# Side-chain changes in a minibinder against a bacterial C2 domain-containing protein

Target, a bacterial C2 domain-containing protein: MGESNGTKIRVILKMIQIHDNLEPAGDDEGEFRFQITVSSRNRGGLREETRLPRKKKFYRISDNPAWNRLVLNEVLFEGEVDDHLEVEILGEELDLLTPNDELTPYRRTFEGDPNTWLGIHKPGDEGDEDPERMNDWWVYLEIEKV

Starting minibinder: NEPPMTDEELRVLFAAVERLIAEGKLPPGAYRADFRDDGDVIRARIRNDDVAEVVSLSRADLEEVLRENEERRAQ

In silico complex, binder last:
């Protein structure tokens, strides 16, 4: 028999929604870049880093509610996991004259049976006091079985 | 802040983007989107720097879009 002890999954960043573009005044668009780490404490440790955007310097994203959703479909990780997965997304708004401003760090941990992690993960899944319901931005992930 | 989008609303938005890409109306990439659910009609305005597209769906059309996407993913 083969040694297939883990569950093979794909983790996808589906959408980012900006509520505060971190600009001082008069400009409802910000310039953002992201550093993502997907990690697990499986055998040998697992760590995958992704920087977005891949082919340009930044995404331009509005905090106007009419246009503040950035739909991406970026695969962050594809591989076998056992019982733990952590996704960390760090975002910063770029500024030419001052240090870059940072979004609240997004961190999400999945534990137990990976089959229970499948589907879309969004702010508010744990009610109105969900810590992933951040004031400045929201992250939408999808986990699928490969 | 508005409430987060529901699972149904998210699947409609993602299906609309996938359909526009498959039809050649959007290149692959990241898109800014406006999504409104008026009960009977769902509208998505989707754009990047070069392209702007609008999708408007009745609730009946929504069922068809979701079914088509599920069939495509199953192939």
């Amino acid at each position: 028999m083969g040694e297939s002890n883990g569950t093979k999954i794909r983790v996808i960043l589906k959408m980012i929604q900006i509520h505060d573009n971190l600009e001082p005044a008069g400009d409802d668009e910000g310039e953002f870049r992201f550093q993502i780490t997907v990690s697990s404490r499986n055998r040998g440790g697992l760590r995958e880093e992704t920087r977005l955007p891949r082919k340009k310097k930044f995404y331009r994203i509005s905090d106007n509610p009419a246009w503040n959703r950035l739909v991406l479909n970026e695969v962050l990780f594809e591989g076998e996991v056992d019982d733990h997965l952590e996704v960390e997304i760090l975002g910063e708004e770029l500024d030419l004259l001052t240090p870059n401003d940072e979004l609240t760090p997004y961190r999400r941990t999945f534990e137990g049976d990976p089959n229970t992690w499948l589907g879309i993960h969004k702010p508010g899944d744990e009610g109105d006091e969900d810590p992933e319901r951040m004031n400045d931005w929201w992250v939408y992930l999808e986990i699928e079985k490969v | 802040n508005e409430p987060p989008m529901t699972d149904e609303e998210l699947r409609v938005l993602f299906a609309a983007v996938e359909r526009l890409i498959a039809e050649g109306k959007l290149p692959p990439g990241a898109y800014r989107a406006d999504f409104r659910d008026d009960g009977d009609v769902i509208r998505a305005r989707i754009r990047n720097d070069d392209v702007a597209e609008v999708v408007s769906l009745s609730r009946a059309d929504l069922e068809e879009v979701l079914r088509e996407n599920e069939e495509r993913r199953a192939q």

All structures and outcomes here are computed predictions, untested by experiment.

## p.Asp34Asn

The change p.Asp34Asn, in the binder's first strand, ranks better than the starting design. Aspartate rests against target Ala66 and Trp67; asparagine keeps both contacts and adds a hydrogen bond to the Ala66 backbone. An amide can donate such a bond and a carboxylate cannot, which probably explains the gain. This mutant becomes the reference, the design on which further changes are made and judged.

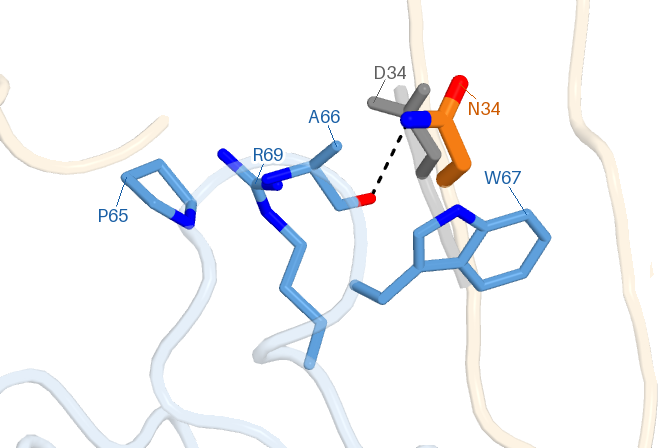
Binder p.Asp34Asn near target Ala66 and Trp67, with the old side chain gray, the new one orange and target residues blue. Here and below, any dashes link polar atoms that lie close in one sampled model; the discussion ignores those that don't recur across predictions.

## p.Glu2Lys and p.Leu13Val

Combining p.Glu2Lys in the N-terminal loop with p.Leu13Val in the first helix is computed to be unfavorable. Charge reversal removes a salt bridge to target Arg69, while the shorter valine loses target Met15 and only grazes Val71. Either change could be responsible, and neither is kept.

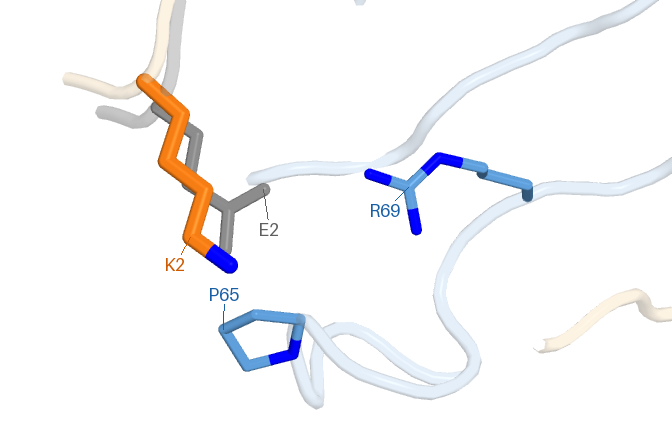
Binder p.Glu2Lys with target Pro65 and Arg69.

## p.Tyr31Met and p.Ala33Trp

The first-strand mutant carrying p.Tyr31Met and p.Ala33Trp ranks far worse. In the reference, these positions pair backbone to backbone with target Val71 and Arg69, respectively. The mutant cannot be placed reliably on the target, so its contacts are unknown. Bulky tryptophan might obstruct the pairing, but its effect is not isolated. Both changes are dropped.

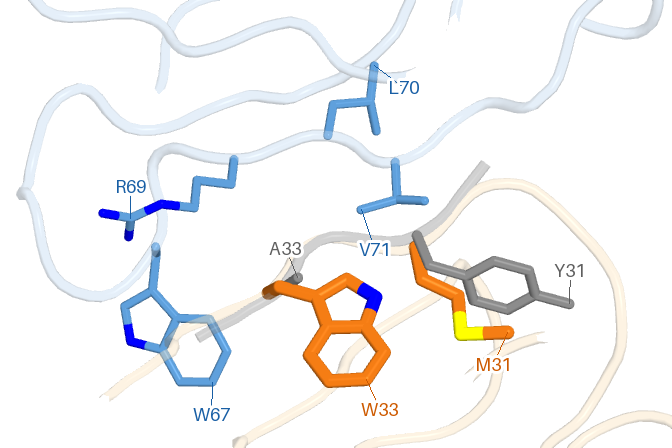
Binder p.Tyr31Met and p.Ala33Trp with target Trp67, Arg69, Leu70 and Val71.

## p.Asp49Glu and p.Leu62Arg

Together, p.Asp49Glu in a loop and p.Leu62Arg in the second helix are favored by the calculation. Neither original residue engages the target consistently. The longer glutamate just reaches target Lys56, and the arginine forms no lasting contact, so the interface offers little explanation. Both changes enter the reference.

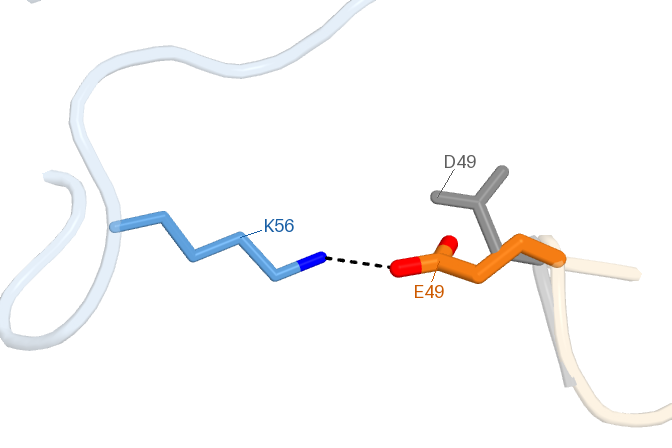
Binder p.Asp49Glu with target Lys56.

## p.Phe14Asn and p.Gly29Trp

The pairing of p.Phe14Asn in the first helix with p.Gly29Trp in a loop is strongly disfavored. Phenylalanine lies against target Lys14, Met15 and Ile120. Asparagine retains Lys14 and hydrogen-bonds to target Asn73, but gives up the two hydrophobic partners. Tryptophan trades glycine's glancing contacts with target Val71 and Leu72 for one with Lys56. Lost nonpolar packing is a plausible cause, though replacing a flexible glycine may also matter. The reference stands.

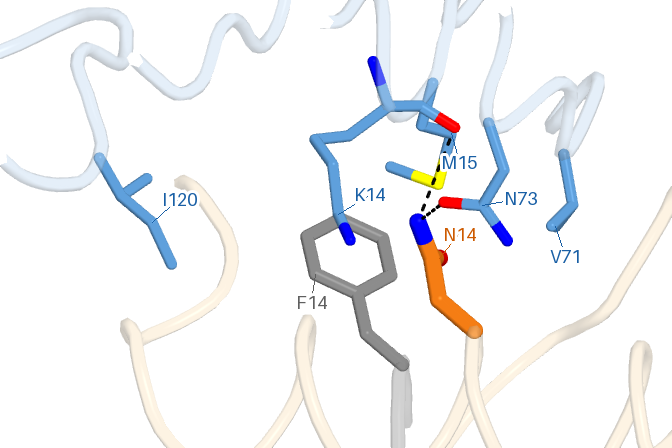
Binder p.Phe14Asn among target Lys14, Met15, Val71, Asn73 and Ile120.

## p.Val54Asp

In the third strand, p.Val54Asp leaves the ranking essentially unchanged. Neither side chain holds a contact with the target, which may be why the added charge is tolerated. Valine stays.

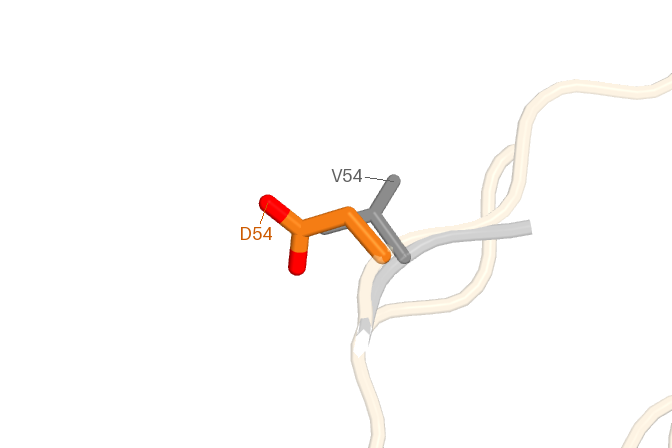
Binder p.Val54Asp, with no target residue near enough to draw.

## p.Asn34Arg and p.Arg73Glu

With p.Asn34Arg in the first strand and p.Arg73Glu in the second helix, the design is inferior by the score. Arginine at binder position 34 still touches target Ala66 and Trp67 but lacks the hydrogen bond to the backbone. Binder Arg73, although near the like-charged target Lys14, forms salt bridges to target Glu142 and Glu144; glutamate forfeits them. Both losses may contribute, and the pair is discarded.

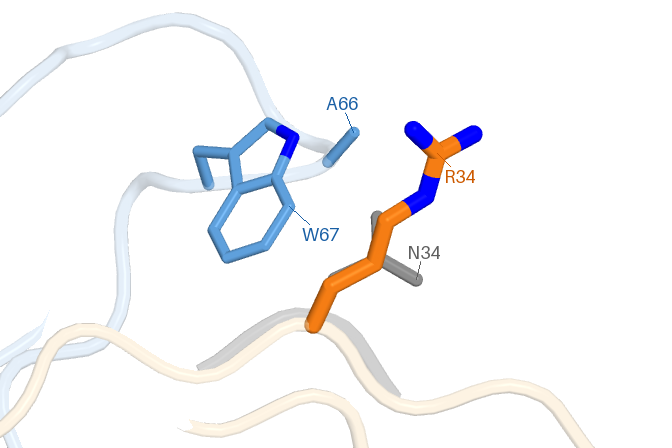
Binder p.Asn34Arg beside target Ala66 and Trp67.

## p.Asp37Asn

The calculation favors p.Asp37Asn, farther along the first strand. The change removes a negative charge while nearly preserving shape. Neither residue has a persistent target partner, so direct contacts do not account for the gain. Asn37 joins the reference.

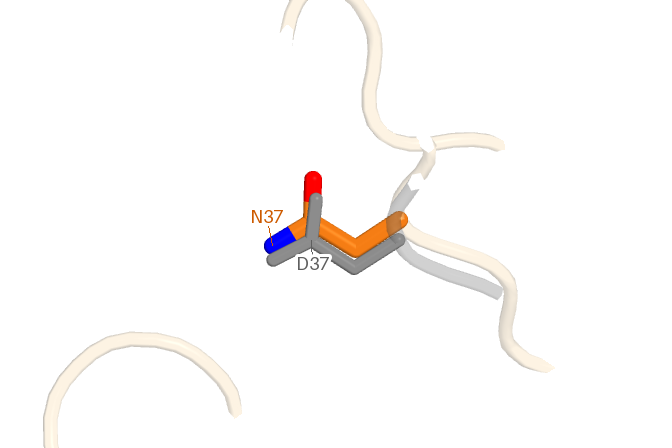
Binder p.Asp37Asn, with no target residue within drawing range.

## p.Leu10Phe

The first-helix change p.Leu10Phe ranks worse. Leucine sits against target Lys122 and Tyr140; phenylalanine keeps Tyr140 but exchanges Lys122 for Lys14 and Ile120. Despite some new contacts nearby, binder Leu13 loses target Val71 and binder Phe14 loses target Ile120. The larger ring seems to disturb how its neighbors fit, and leucine is retained.

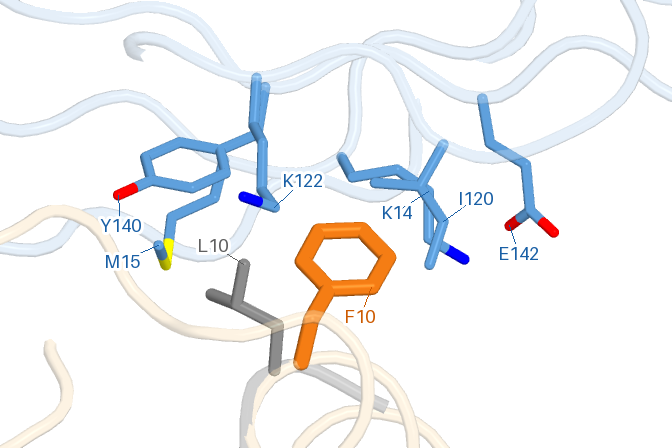
Binder p.Leu10Phe among target Lys14, Ile120, Lys122 and Tyr140.

## p.Asn34Ile

Back in the first strand, p.Asn34Ile is computed to be unfavorable. Isoleucine preserves packing against target Trp67, but its hydrocarbon side chain cannot hydrogen-bond to the Ala66 backbone. A new salt bridge from binder Glu49 to target Lys56 apparently does not compensate. The result supports a role for the amide, and asparagine remains.

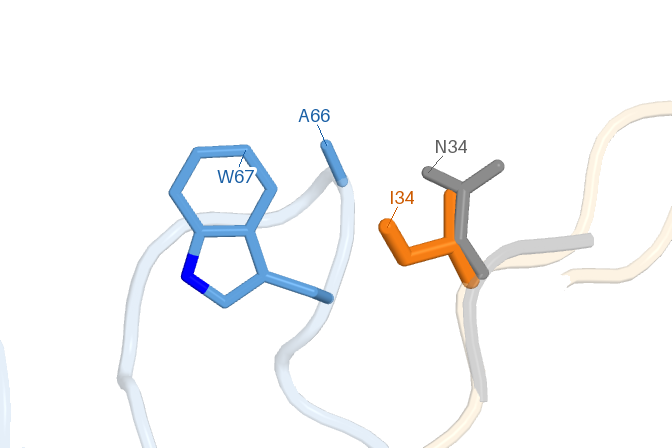
Binder p.Asn34Ile beside target Ala66 and Trp67.

## p.Tyr31Ile and p.Arg32His

The adjacent strand changes p.Tyr31Ile and p.Arg32His are jointly disfavored. Isoleucine maintains the backbone pairing with target Val71. Histidine keeps arginine's hydrogen bond to the target Arg60 backbone and its contact with Trp67, and adds Leu70, but loses the salt bridge to target Glu29. That missing charge pair is a reasonable suspect, although isoleucine may share the cost. Neither is adopted.

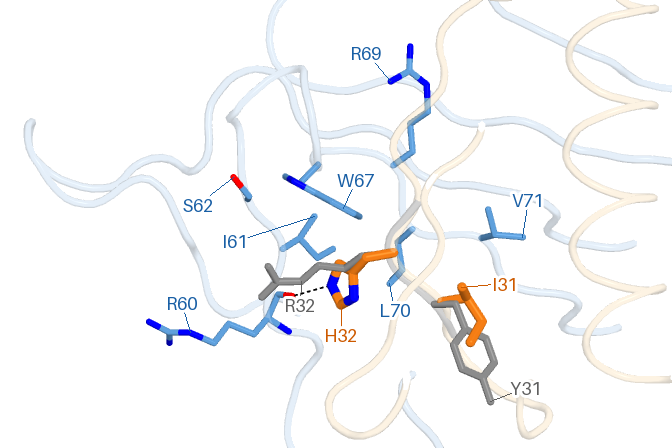
Binder p.Tyr31Ile and p.Arg32His with target Arg60, Trp67, Leu70 and Val71.

## p.Tyr31Leu

Made alone, p.Tyr31Leu ranks about level with the reference. The strand's hydrogen bond to target Val71 survives, as it uses only main-chain atoms, although binder Leu13 loses its contact with that valine. The aromatic ring appears dispensable, but with no gain the reference keeps tyrosine.

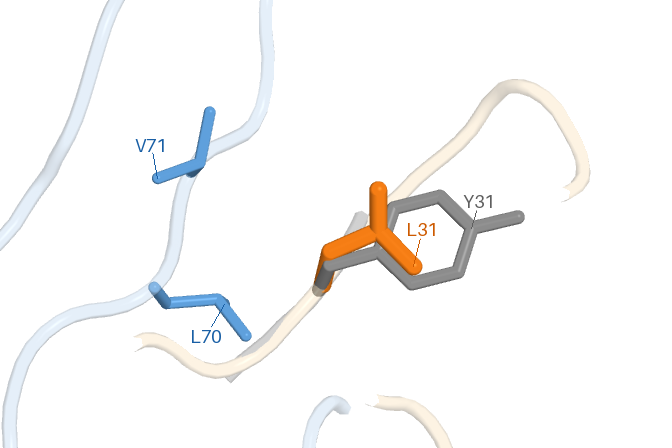
Binder p.Tyr31Leu with target Leu70 and Val71.

## p.Glu2Leu

Near the N terminus, p.Glu2Leu is computed to be neutral. The salt bridge to target Arg69 disappears, and leucine merely brushes target Pro65. The bridge therefore seems to matter little, suggesting that the earlier double mutant suffered from the introduced lysine, the shortening of binder Leu13, or both. Glutamate stays.

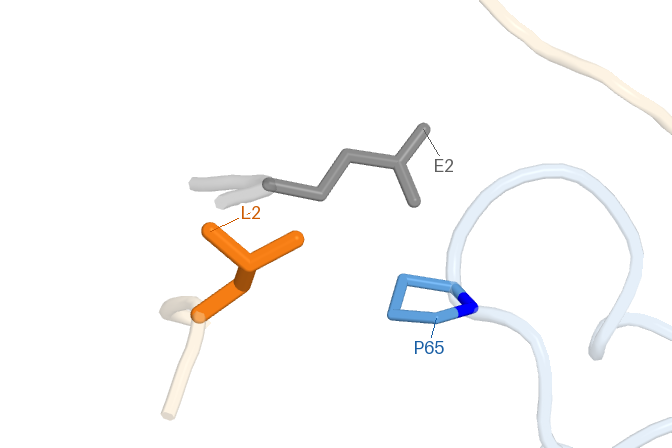
Binder p.Glu2Leu near target Pro65, with the old binder superimposed on the new pose.

## p.Met5Tyr

In the same loop, p.Met5Tyr is inferior by the score. Both residues lean on target Arg69, and tyrosine even adds a hydrogen bond to it, so the contacts leave the decline unexplained. Flexible methionine may simply fit better than a rigid ring, and it is kept.

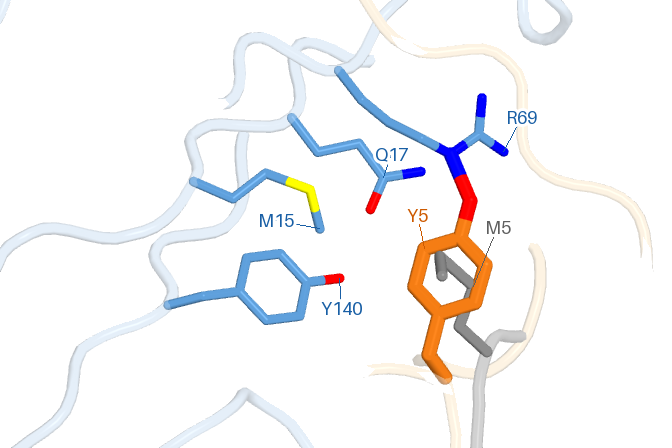
Binder p.Met5Tyr among target Met15, Gln17, Arg69 and Tyr140.

## p.Glu49Asp

The loop reversion p.Glu49Asp makes no appreciable difference to the ranking. The faint contact with target Lys56 vanishes, and binder Arg32 loses its contacts with target Arg60 and Trp67. This points to p.Leu62Arg as the likelier source of the earlier joint gain, by a route the contacts do not reveal. The reference retains Glu49.

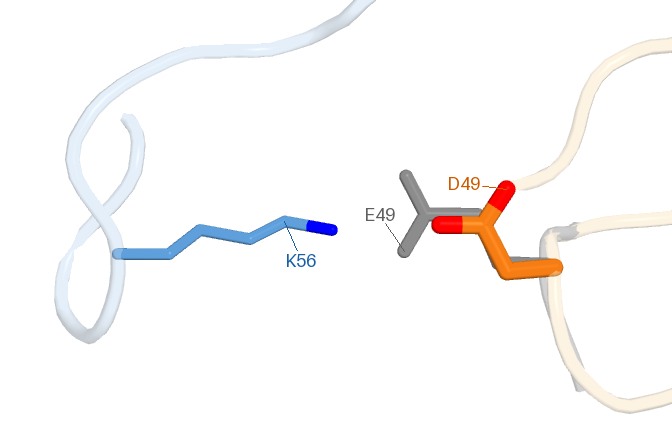
Binder p.Glu49Asp with target Lys56.

## p.Pro3Asp and p.Tyr31Asp

Introducing p.Pro3Asp in the N-terminal loop and p.Tyr31Asp in the first strand is computed to be highly unfavorable. Binder Asp3 gains a salt bridge to target Arg133, but binder Asp31 meets target Tyr59 and no longer pairs with Val71. The binder shifts, and its Glu18 loses a salt bridge to target Lys14. Aspartate is a poor strand former and may undermine the pairing, though losing the proline could also contribute. Both changes are rejected.

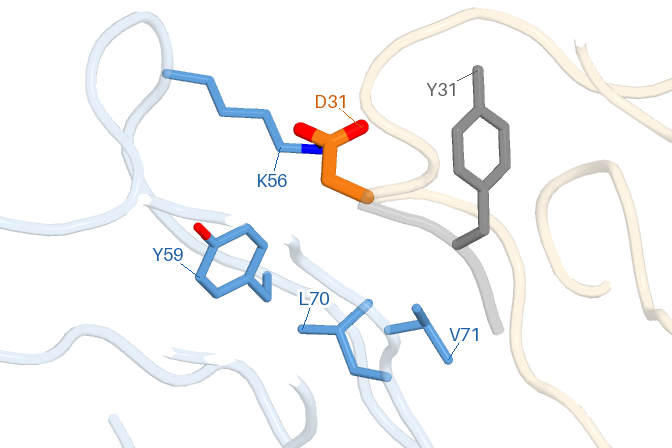
Binder p.Tyr31Asp with target Lys56, Tyr59, Leu70 and Val71.

## p.Gly29Val

The loop change p.Gly29Val is neither favored nor disfavored. Glycine skims target Val71 and Leu72, and valine skims only Val71. This peripheral site evidently accepts a modest side chain without benefit, so glycine remains.

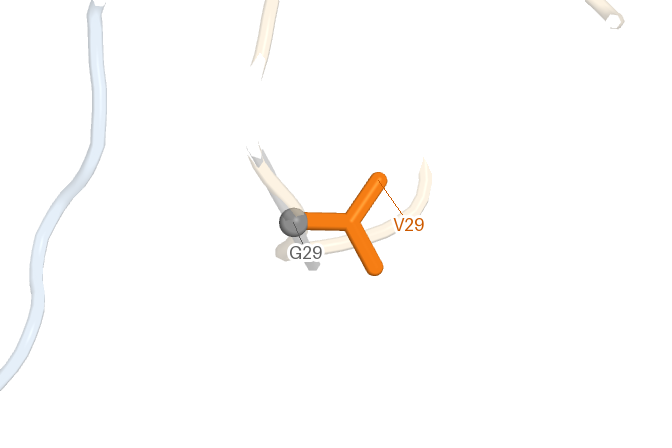
Binder p.Gly29Val, with no target residue close enough to show.

## The resulting design

The best design carries p.Asp34Asn, p.Asp37Asn, p.Asp49Glu and p.Leu62Arg. It ranks far better than the start, and its interface is predicted with confidence.

Final sequence: NEPPMTDEELRVLFAAVERLIAEGKLPPGAYRANFRNDGDVIRARIRNEDVAEVVSLSRADREEVLRENEERRAQ

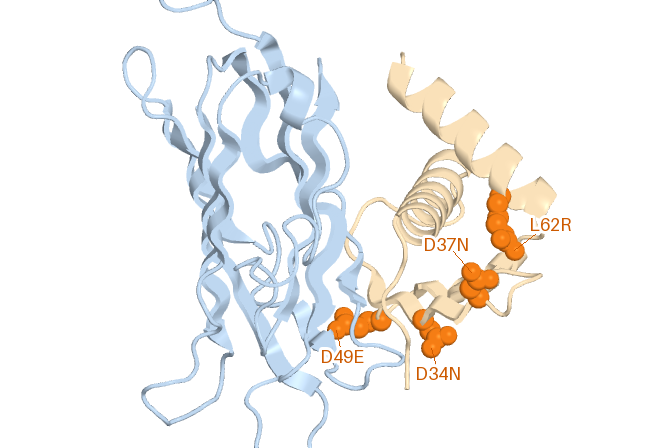
The final complex, with the target pale blue, the binder pale orange and side chains that differ from the start as orange spheres.

## What the predictions favor

The predictions favor a binder strand whose positions 31 and 33 pair with the backbone of target Val71 and Arg69. Tyrosine or leucine serves at 31, with alanine retained at 33. At binder position 34, asparagine outranks aspartate and isoleucine, probably because it hydrogen-bonds to target Ala66 while lying against Trp67, a ring also contacted by binder Arg32, Arg45 and Arg47.

Alongside the strand, the preferred helix presents a nonpolar face: binder Leu10 against target Lys122 and Tyr140, binder Leu13 and Val17 against target Val71, and binder Phe14 against the patch around target Met15 and Ile120. Arginines at binder positions 32 and 73 complement target Glu29 and the Glu142/Glu144 pair, although each is replaced only in a double mutant. Away from the interface, binder Asn37 and probably Arg62 help for unexplained reasons.

The predictions argue against aromatic replacements for binder Met5 and Leu10. The steepest declines come from paired changes that include a polar residue at binder position 14, aspartate at 31 or tryptophan at 33. An extra hydrogen bond or salt bridge is not expected to rescue a design that gives up its strand pairing or hydrophobic packing.